# Side-chain replacements in a minibinder against a hemerythrin family protein

The target was a hemerythrin family protein from Comamonadaceae.

Target sequence: MNIEWKDSYLVGDGRIDSQHRHLFKLADLVVNAPDQNEFRLAAMQLYGYMRTHFADEEILMRTSNYPAYHEHQQLHNELLTRFNAISHSFAQGVWNKDEILAFMTTWLLEHIGQEDAKIAAYIRQQSP

Starting design, a 64-residue minibinder: SELEFLLQRYKRTIQMLGLVVRYIKENKDNSEKAKKFIKFYEQFDKEAEELKKEIAEEKKRLAQ

Folding the sequences together gives this model.
Amino acid sequence: MNIEWKDSYLVGDGRIDSQHRHLFKLADLVVNAPDQNEFRLAAMQLYGYMRTHFADEEILMRTSNYPAYHEHQQLHNELLTRFNAISHSFAQGVWNKDEILAFMTTWLLEHIGQEDAKIAAYIRQQSP
Amino acid sequence: SELEFLLQRYKRTIQMLGLVVRYIKENKDNSEKAKKFIKFYEQFDKEAEELKKEIAEEKKRLAQ
């Protein structure tokens, strides 16, 4: 049950699309981790990249004057908070790859397909 | 507010640092694994220090 990139996920911004492709690659590393330490390493890598990706999107939203900047930033905080909580559950000995897979499949894909697409659409409408 | 978002990010970064420190300790007898977690410690520690500076600047702006 691999997480696969599909072209239907493209939002039409080269930088955002490149980062989304990388998020899918990191998710695959988590899903395919062979043991607990490799899982922890992959999860730390994914968290760090989510942080970087969201920071880059927040810069893009500010520089384009995206009207729903605050709301979108809150969605980023909620996703990072949820991932942090899942990571702490794993540290307490609750090892459940299915929870991480569900997080990445449901929450990350919804964010990419719905919320990040709105940023790219707004930017396209602002170009003369 | 911007201060509230910065404080939430700082809190999450500190929580991740706590996990990384724990993983370093659990791997102290496996230097290859410990080195990988130490790299994440360094990354998140730098991010925490940057957030501390941003929080201090935002508090000063709000006090004006």
């Amino acid at each position: 049950m691999n997480i696969e990139w599909k072209d239907s996920y493209l939002v039409g911004d080269g930088r955002i699309d490149s980062q989304h492709r990388h998020l899918f690659k990191l998710a695959d590393l988590v899903v395919n981790a062979p043991d607990q330490n490799e899982f922890r390493l992959a999860a730390m890598q994914l968290y760090g990249y989510m942080r970087t990706h969201f920071a880059d999107e927040e810069i893009l939203m500010r520089t384009s004057n995206y009207p729903a900047y605050h709301e979108h930033q809150q969605l980023h905080n909620e996703l990072l908070t949820r991932f942090n909580a899942i990571s702490h559950s794993f540290a307490q000995g609750v090892w459940n790859k299915d929870e991480i897979l569900a997080f990445m499949t449901t929450w990350l894909l919804e964010h990419i397909g719905q919320e990040d697409a709105k940023i790219a659409a707004y930017i396209r409408q602002q170009s003369p | 507010s911007e201060l509230e978002f910065l404080l939430q990010r700082y809190k999450r970064t500190i929580q991740m640092l706590g996990l990384v420190v724990r993983y370093i300790k659990e791997n102290k007898d496996n230097s290859e694994k410990a080195k990988k977690f130490i790299k994440f410690y360094e990354q998140f520690d730098k991010e925490a220090e940057e957030l501390k500076k941003e929080i201090a600047e935002e508090k000063k702006r709000l006090a004006q």

All structures and effects on binding described here were predicted by computation, and none was measured.

## The surroundings of target R51 and N77

The first variant carried E47Q in binder helix 2, where the glutamate only grazed target R51. It was predicted to associate with the target far less readily than the starting design and was set aside. No reliable bound pose emerged. Glutamine nearly matches glutamate in shape, so a negative charge near R51 may have mattered more than the marginal contact suggested.

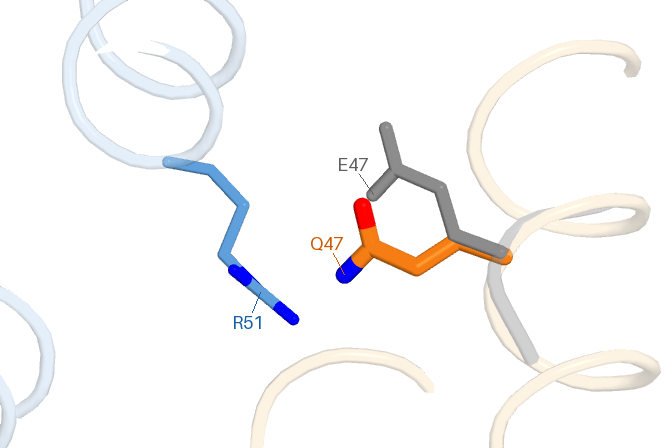
E47Q laid onto the earlier design's pose near target R51, with the old side chain gray, the new one orange and the target residue blue. The close-ups each come from a single predicted structure, whose polar contacts are dashed; a bond that most other predictions lack is treated as absent in the text.

E47R placed arginine at the same binder position, on the fringe of target R51. Modelled engagement with the target faded sharply, and E47 was retained. This variant also could not be placed with confidence. Repulsion between the arginines was plausible, although loss of the negative charge alone could account for both results.

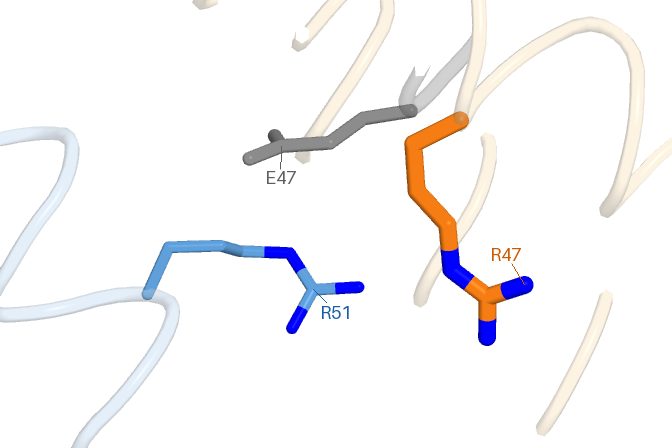
E47R superimposed on the earlier design's pose, beside target R51.

In binder helix 1, R9N replaced an arginine that formed a salt bridge with target E58 and a hydrogen bond with N77, while lying near the like charge of R51. In our computational screen, R9N was predicted to weaken binding greatly and was dropped. The pose was uncertain, but a short, neutral asparagine could not reproduce the salt bridge, whose value probably outweighed any repulsion from R51.

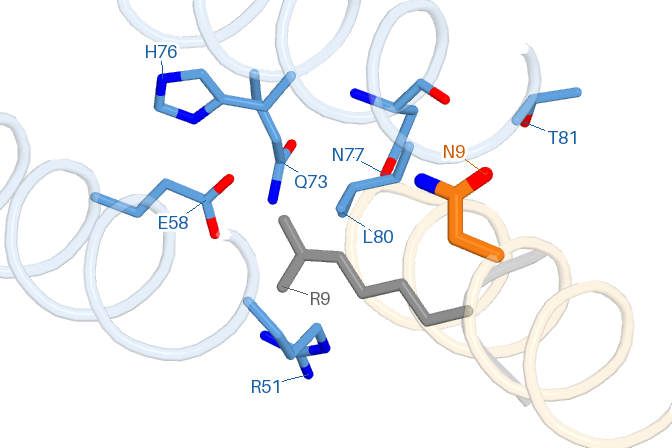
R9N laid onto the earlier design's pose, among target residues including R51, E58 and N77.

Q8L altered the adjacent binder glutamine, which lightly brushed target N77. With Q8L, the modelled binder appeared to bind about as tightly as before, so the starting design stood. The leucine found no lasting partner on the target, suggesting that neither side chain contributed much in this design.

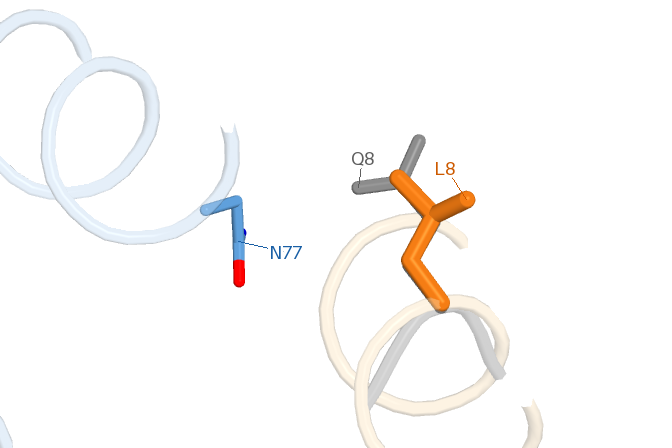
Q8L shown with target N77.

## The surface around target L41 and M44

K36L exchanged a lysine of binder helix 2 that rested against target L41. The binder bearing it was predicted to engage the target about as tightly as the best design so far, and it was not adopted. Leucine kept the L41 contact, which apparently relied on a hydrocarbon chain more than on charge. Elsewhere, binder T13 gained a hydrogen bond and E47 a salt bridge to target R51, while binder F5 and N27 lost their contacts with target Q73 and N37, respectively.

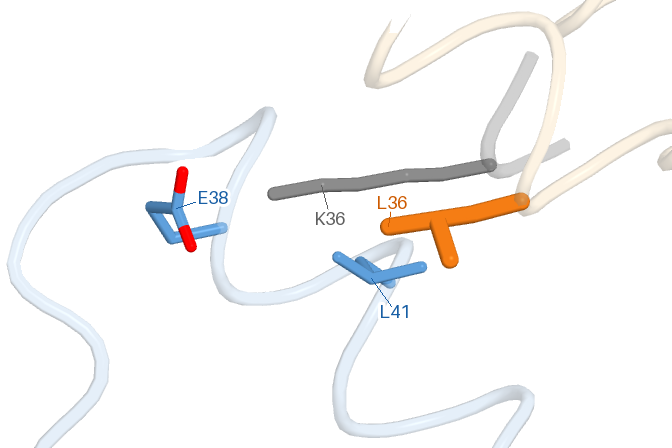
K36L beside target E38 and L41.

Y23V replaced a tyrosine of binder helix 1 that lay against target R40, M44 and A91. The variant was computed to associate far less readily than the best design so far and was discarded. It gave no trustworthy pose. A short, branched valine probably could not span the surface covered by the ring, and it is also less suited to a helix.

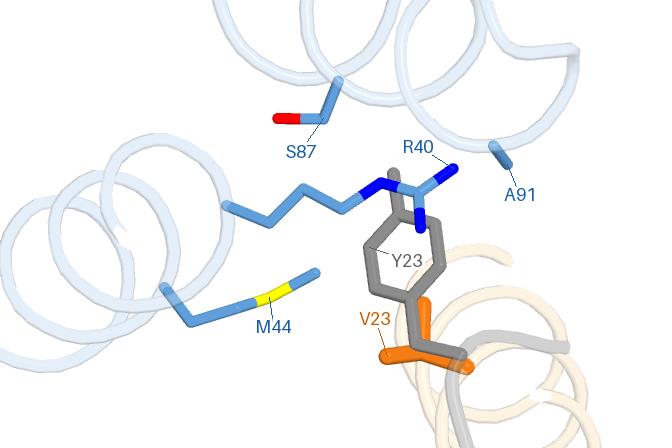
Y23V with target R40, M44, S87 and A91.

## The N-terminal turns of helix 1

E2R reversed the charge of a binder glutamate that made only glancing contact with target Q73. Predicted engagement intensified, and this variant became the best design so far. The new arginine lay near target R62, a pairing of like charges that did not explain the gain. Shifts further along the helix may have contributed: binder F5 gained a backbone hydrogen bond with target N77, binder T13 bonded to target R51, and binder R12 left target N77 and L80 to lean on N84.

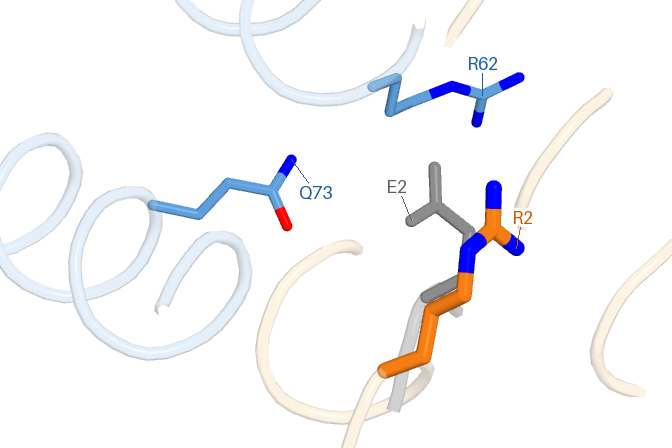
E2R near target R62 and Q73.

On the E2R background, T13S removed a methyl group from the binder threonine that leaned against target R51 and hydrogen-bonded to it. The screen predicted much weaker binding, so T13 stayed. No dependable pose was obtained. Because serine retains a hydroxyl, the result suggested that the methyl group mattered, either by filling space against R51 or by orienting the hydrogen bond.

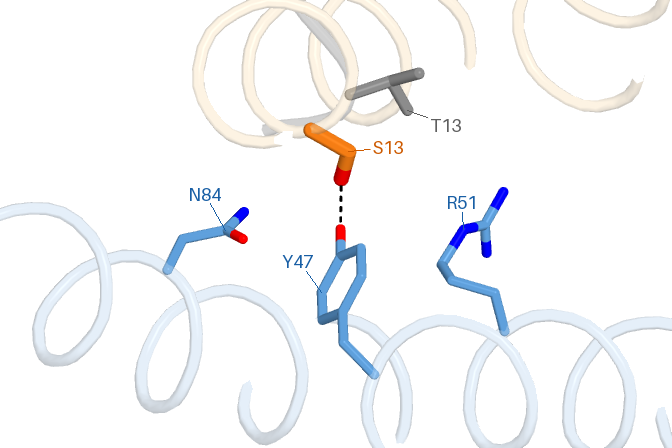
T13S with target Y47, R51 and N84.

F5Y added a hydroxyl to the binder phenylalanine that contacted target Q73 and N77 and shared a backbone hydrogen bond with the latter. With F5Y, the binder appeared in the prediction to bind less tightly, and the replacement was rejected. Tyrosine still lay against both residues and formed hydrogen bonds to target E58 and Q73. Among other shifts, however, binder R9 lost its hydrogen bond to target N77, and binder Q43 its bond to the backbone of target G48. The new bonds may not have repaid this rearrangement and the cost of stripping water from the hydroxyl.

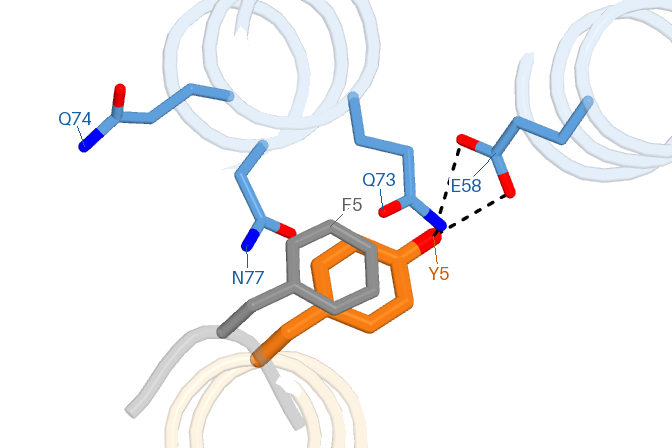
F5Y among target E58, Q73, Q74 and N77.

## Helix 2 and the middle of helix 1

K36W introduced tryptophan where the lysine of binder helix 2 met target L41. The binder bearing it was expected to engage the target less tightly than the best design so far, and K36 remained. Tryptophan touched L41 without finding further partners, and binder F5 lost its backbone hydrogen bond with target N77, although binder R12 regained target N77 and L80. Since leucine had been tolerated, the bulk of the ring was a likelier cause than the missing charge.

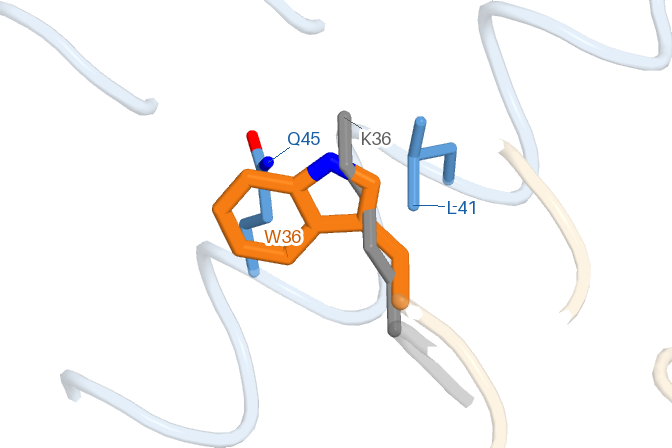
K36W beside target L41 and Q45.

L19E put a carboxylate in place of a leucine of binder helix 1 that nestled against target M44 and S87. The variant was predicted to associate far less readily and was not carried forward. Glutamate lost M44 and only skimmed target S87, H88 and A91, while binder R22 lost its hold on A91. A charged group was probably costly to bury against the nonpolar methionine.

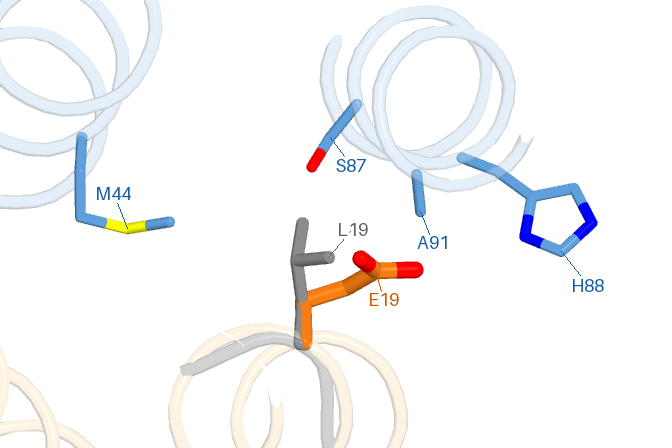
L19E with target M44, S87, H88 and A91.

One turn earlier, M16K replaced the binder methionine seated among target M44, Y47, N84 and S87. Our screen predicted a large loss of binding, and M16 was kept. The lysine variant had no well-defined pose. Although similarly long and flexible, lysine would have brought a charge into a partly nonpolar site with no acidic partner among these residues, a likely reason for the loss.

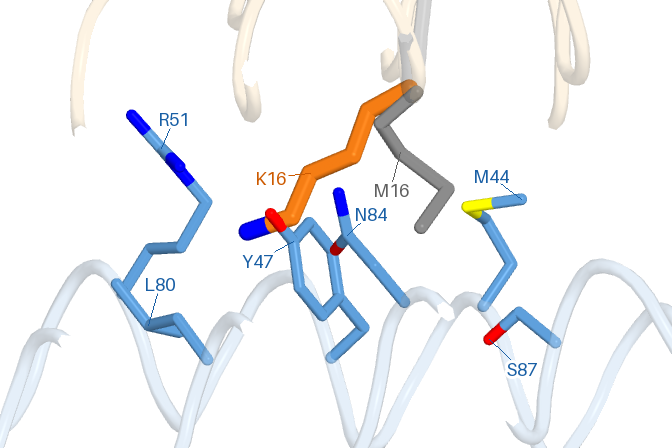
M16K laid onto the earlier design's pose, with target residues including M44, Y47, N84 and S87.

R12I replaced an arginine of binder helix 1 that touched target T81 and N84, with a hydrogen bond to the former and a backbone hydrogen bond with the latter. With R12I, the modelled binder appeared to bind far more tightly, making E2R+R12I the best design so far. Isoleucine gave up T81, preserved the backbone bond with N84 and settled against target N77 and L80. A compact hydrophobic side chain probably suited the L80 surface better than a long, charged one, and had less flexibility to lose on binding.

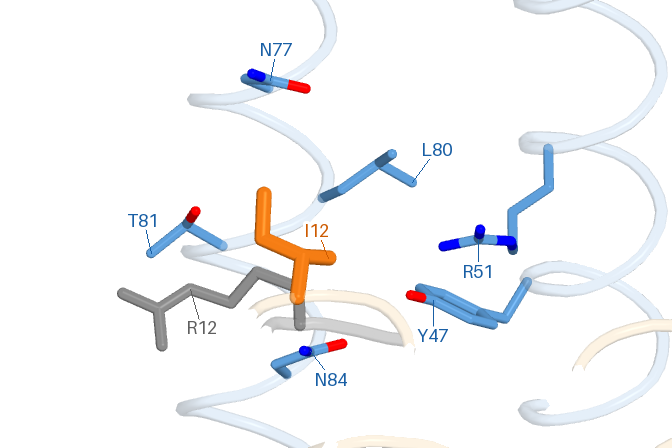
R12I among target residues including N77, L80, T81 and N84.

M16K was then made on E2R+R12I, in which the binder methionine contacted target M44, Y47 and N84. The binder bearing it was predicted to engage the target far less tightly than the best design so far and was set aside. Again no reliable pose emerged. The agreement between backgrounds supported the inference that this site disfavored a buried positive charge.

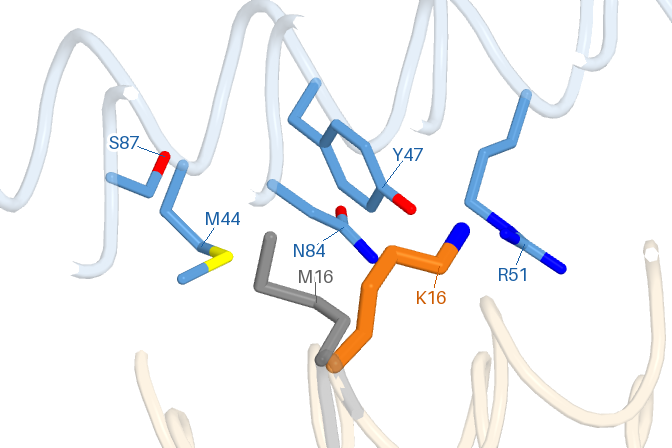
M16K overlaid on the pose of the earlier E2R+R12I design, with target M44, Y47, R51, N84 and S87.

## The C-terminal turns of helix 1

R22I replaced a binder arginine that lay against target A91 and hydrogen-bonded to its backbone. The variant was computed to associate about as readily as the best design so far, which stayed unchanged. Isoleucine made no persistent contact with the target, so the arginine's interactions with A91 probably brought little net benefit.

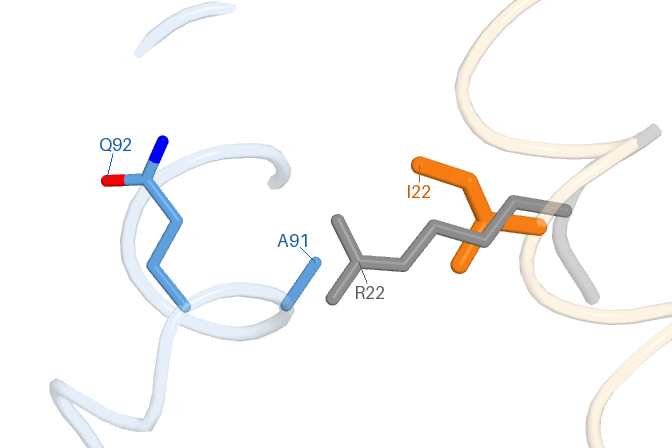
R22I near target A91 and Q92.

N27D placed a negative charge on a binder position that no longer had a consistent target contact. Predicted engagement remained about steady, and the replacement was not adopted. Aspartate formed a salt bridge with target R40. Such a pair may gain little when exposed to water, particularly as binder E26 already offered R40 a partner.

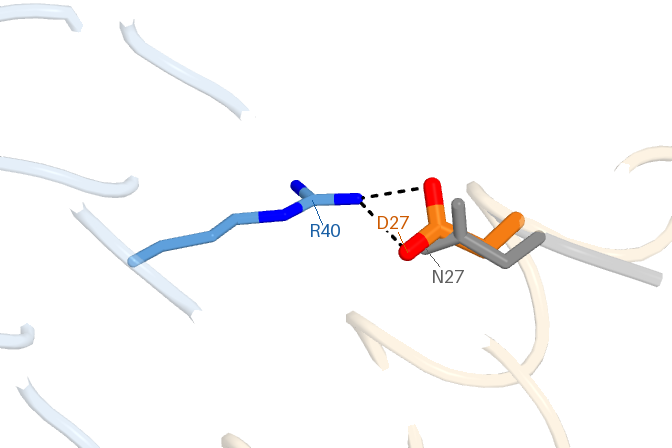
N27D beside target R40.

## The interface as a whole

The best design overall was E2R+R12I. It was predicted to bind far better than the starting design, and its interface was modelled with confidence.

Final sequence: SRLEFLLQRYKITIQMLGLVVRYIKENKDNSEKAKKFIKFYEQFDKEAEELKKEIAEEKKRLAQ

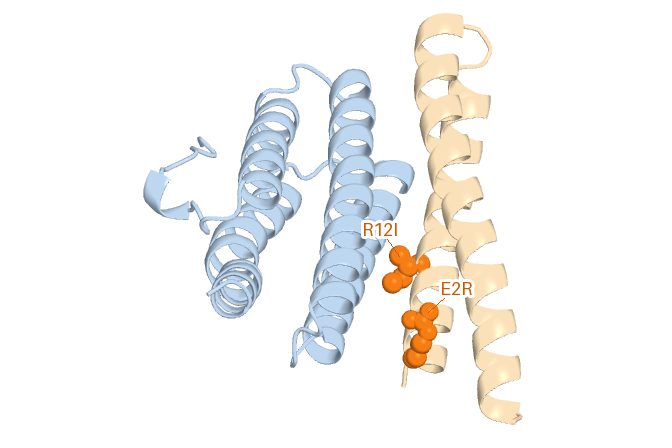
The whole final complex, with the target pale blue, the binder pale orange and the side chains changed by E2R+R12I as orange spheres.

The predictions favored a binder with a largely nonpolar face along helix 1: phenylalanine at position 5 against target Q73 and N77, isoleucine at 12 against target N77 and L80, and methionine at 16, leucine at 19 and tyrosine at 23 over the target surface formed by M44, Y47, S87 and A91. Binder F37, F40 and F44 contacted target M44 from helix 2, although their importance was not tested.

The favored polar residues were arginine at binder position 9, paired with target E58, and threonine at 13 and glutamate at 47, both directed at target R51. Arginine was preferred to glutamate at position 2 for reasons the contacts left unclear. Binder positions 8, 22, 27 and 36 each tolerated a replacement without predicted gain.

The predictions argued against lysine at binder position 16, glutamate at 19, smaller side chains at 9, 13 or 23, and loss of the negative charge at 47. Less strongly, they disfavored a hydroxyl on the ring at 5 and a bulky ring at 36. Adding hydrogen bonds at 5 or a salt bridge at 27 did not improve modelled binding, whereas the largest predicted gain came with a hydrophobic side chain placed against target L80.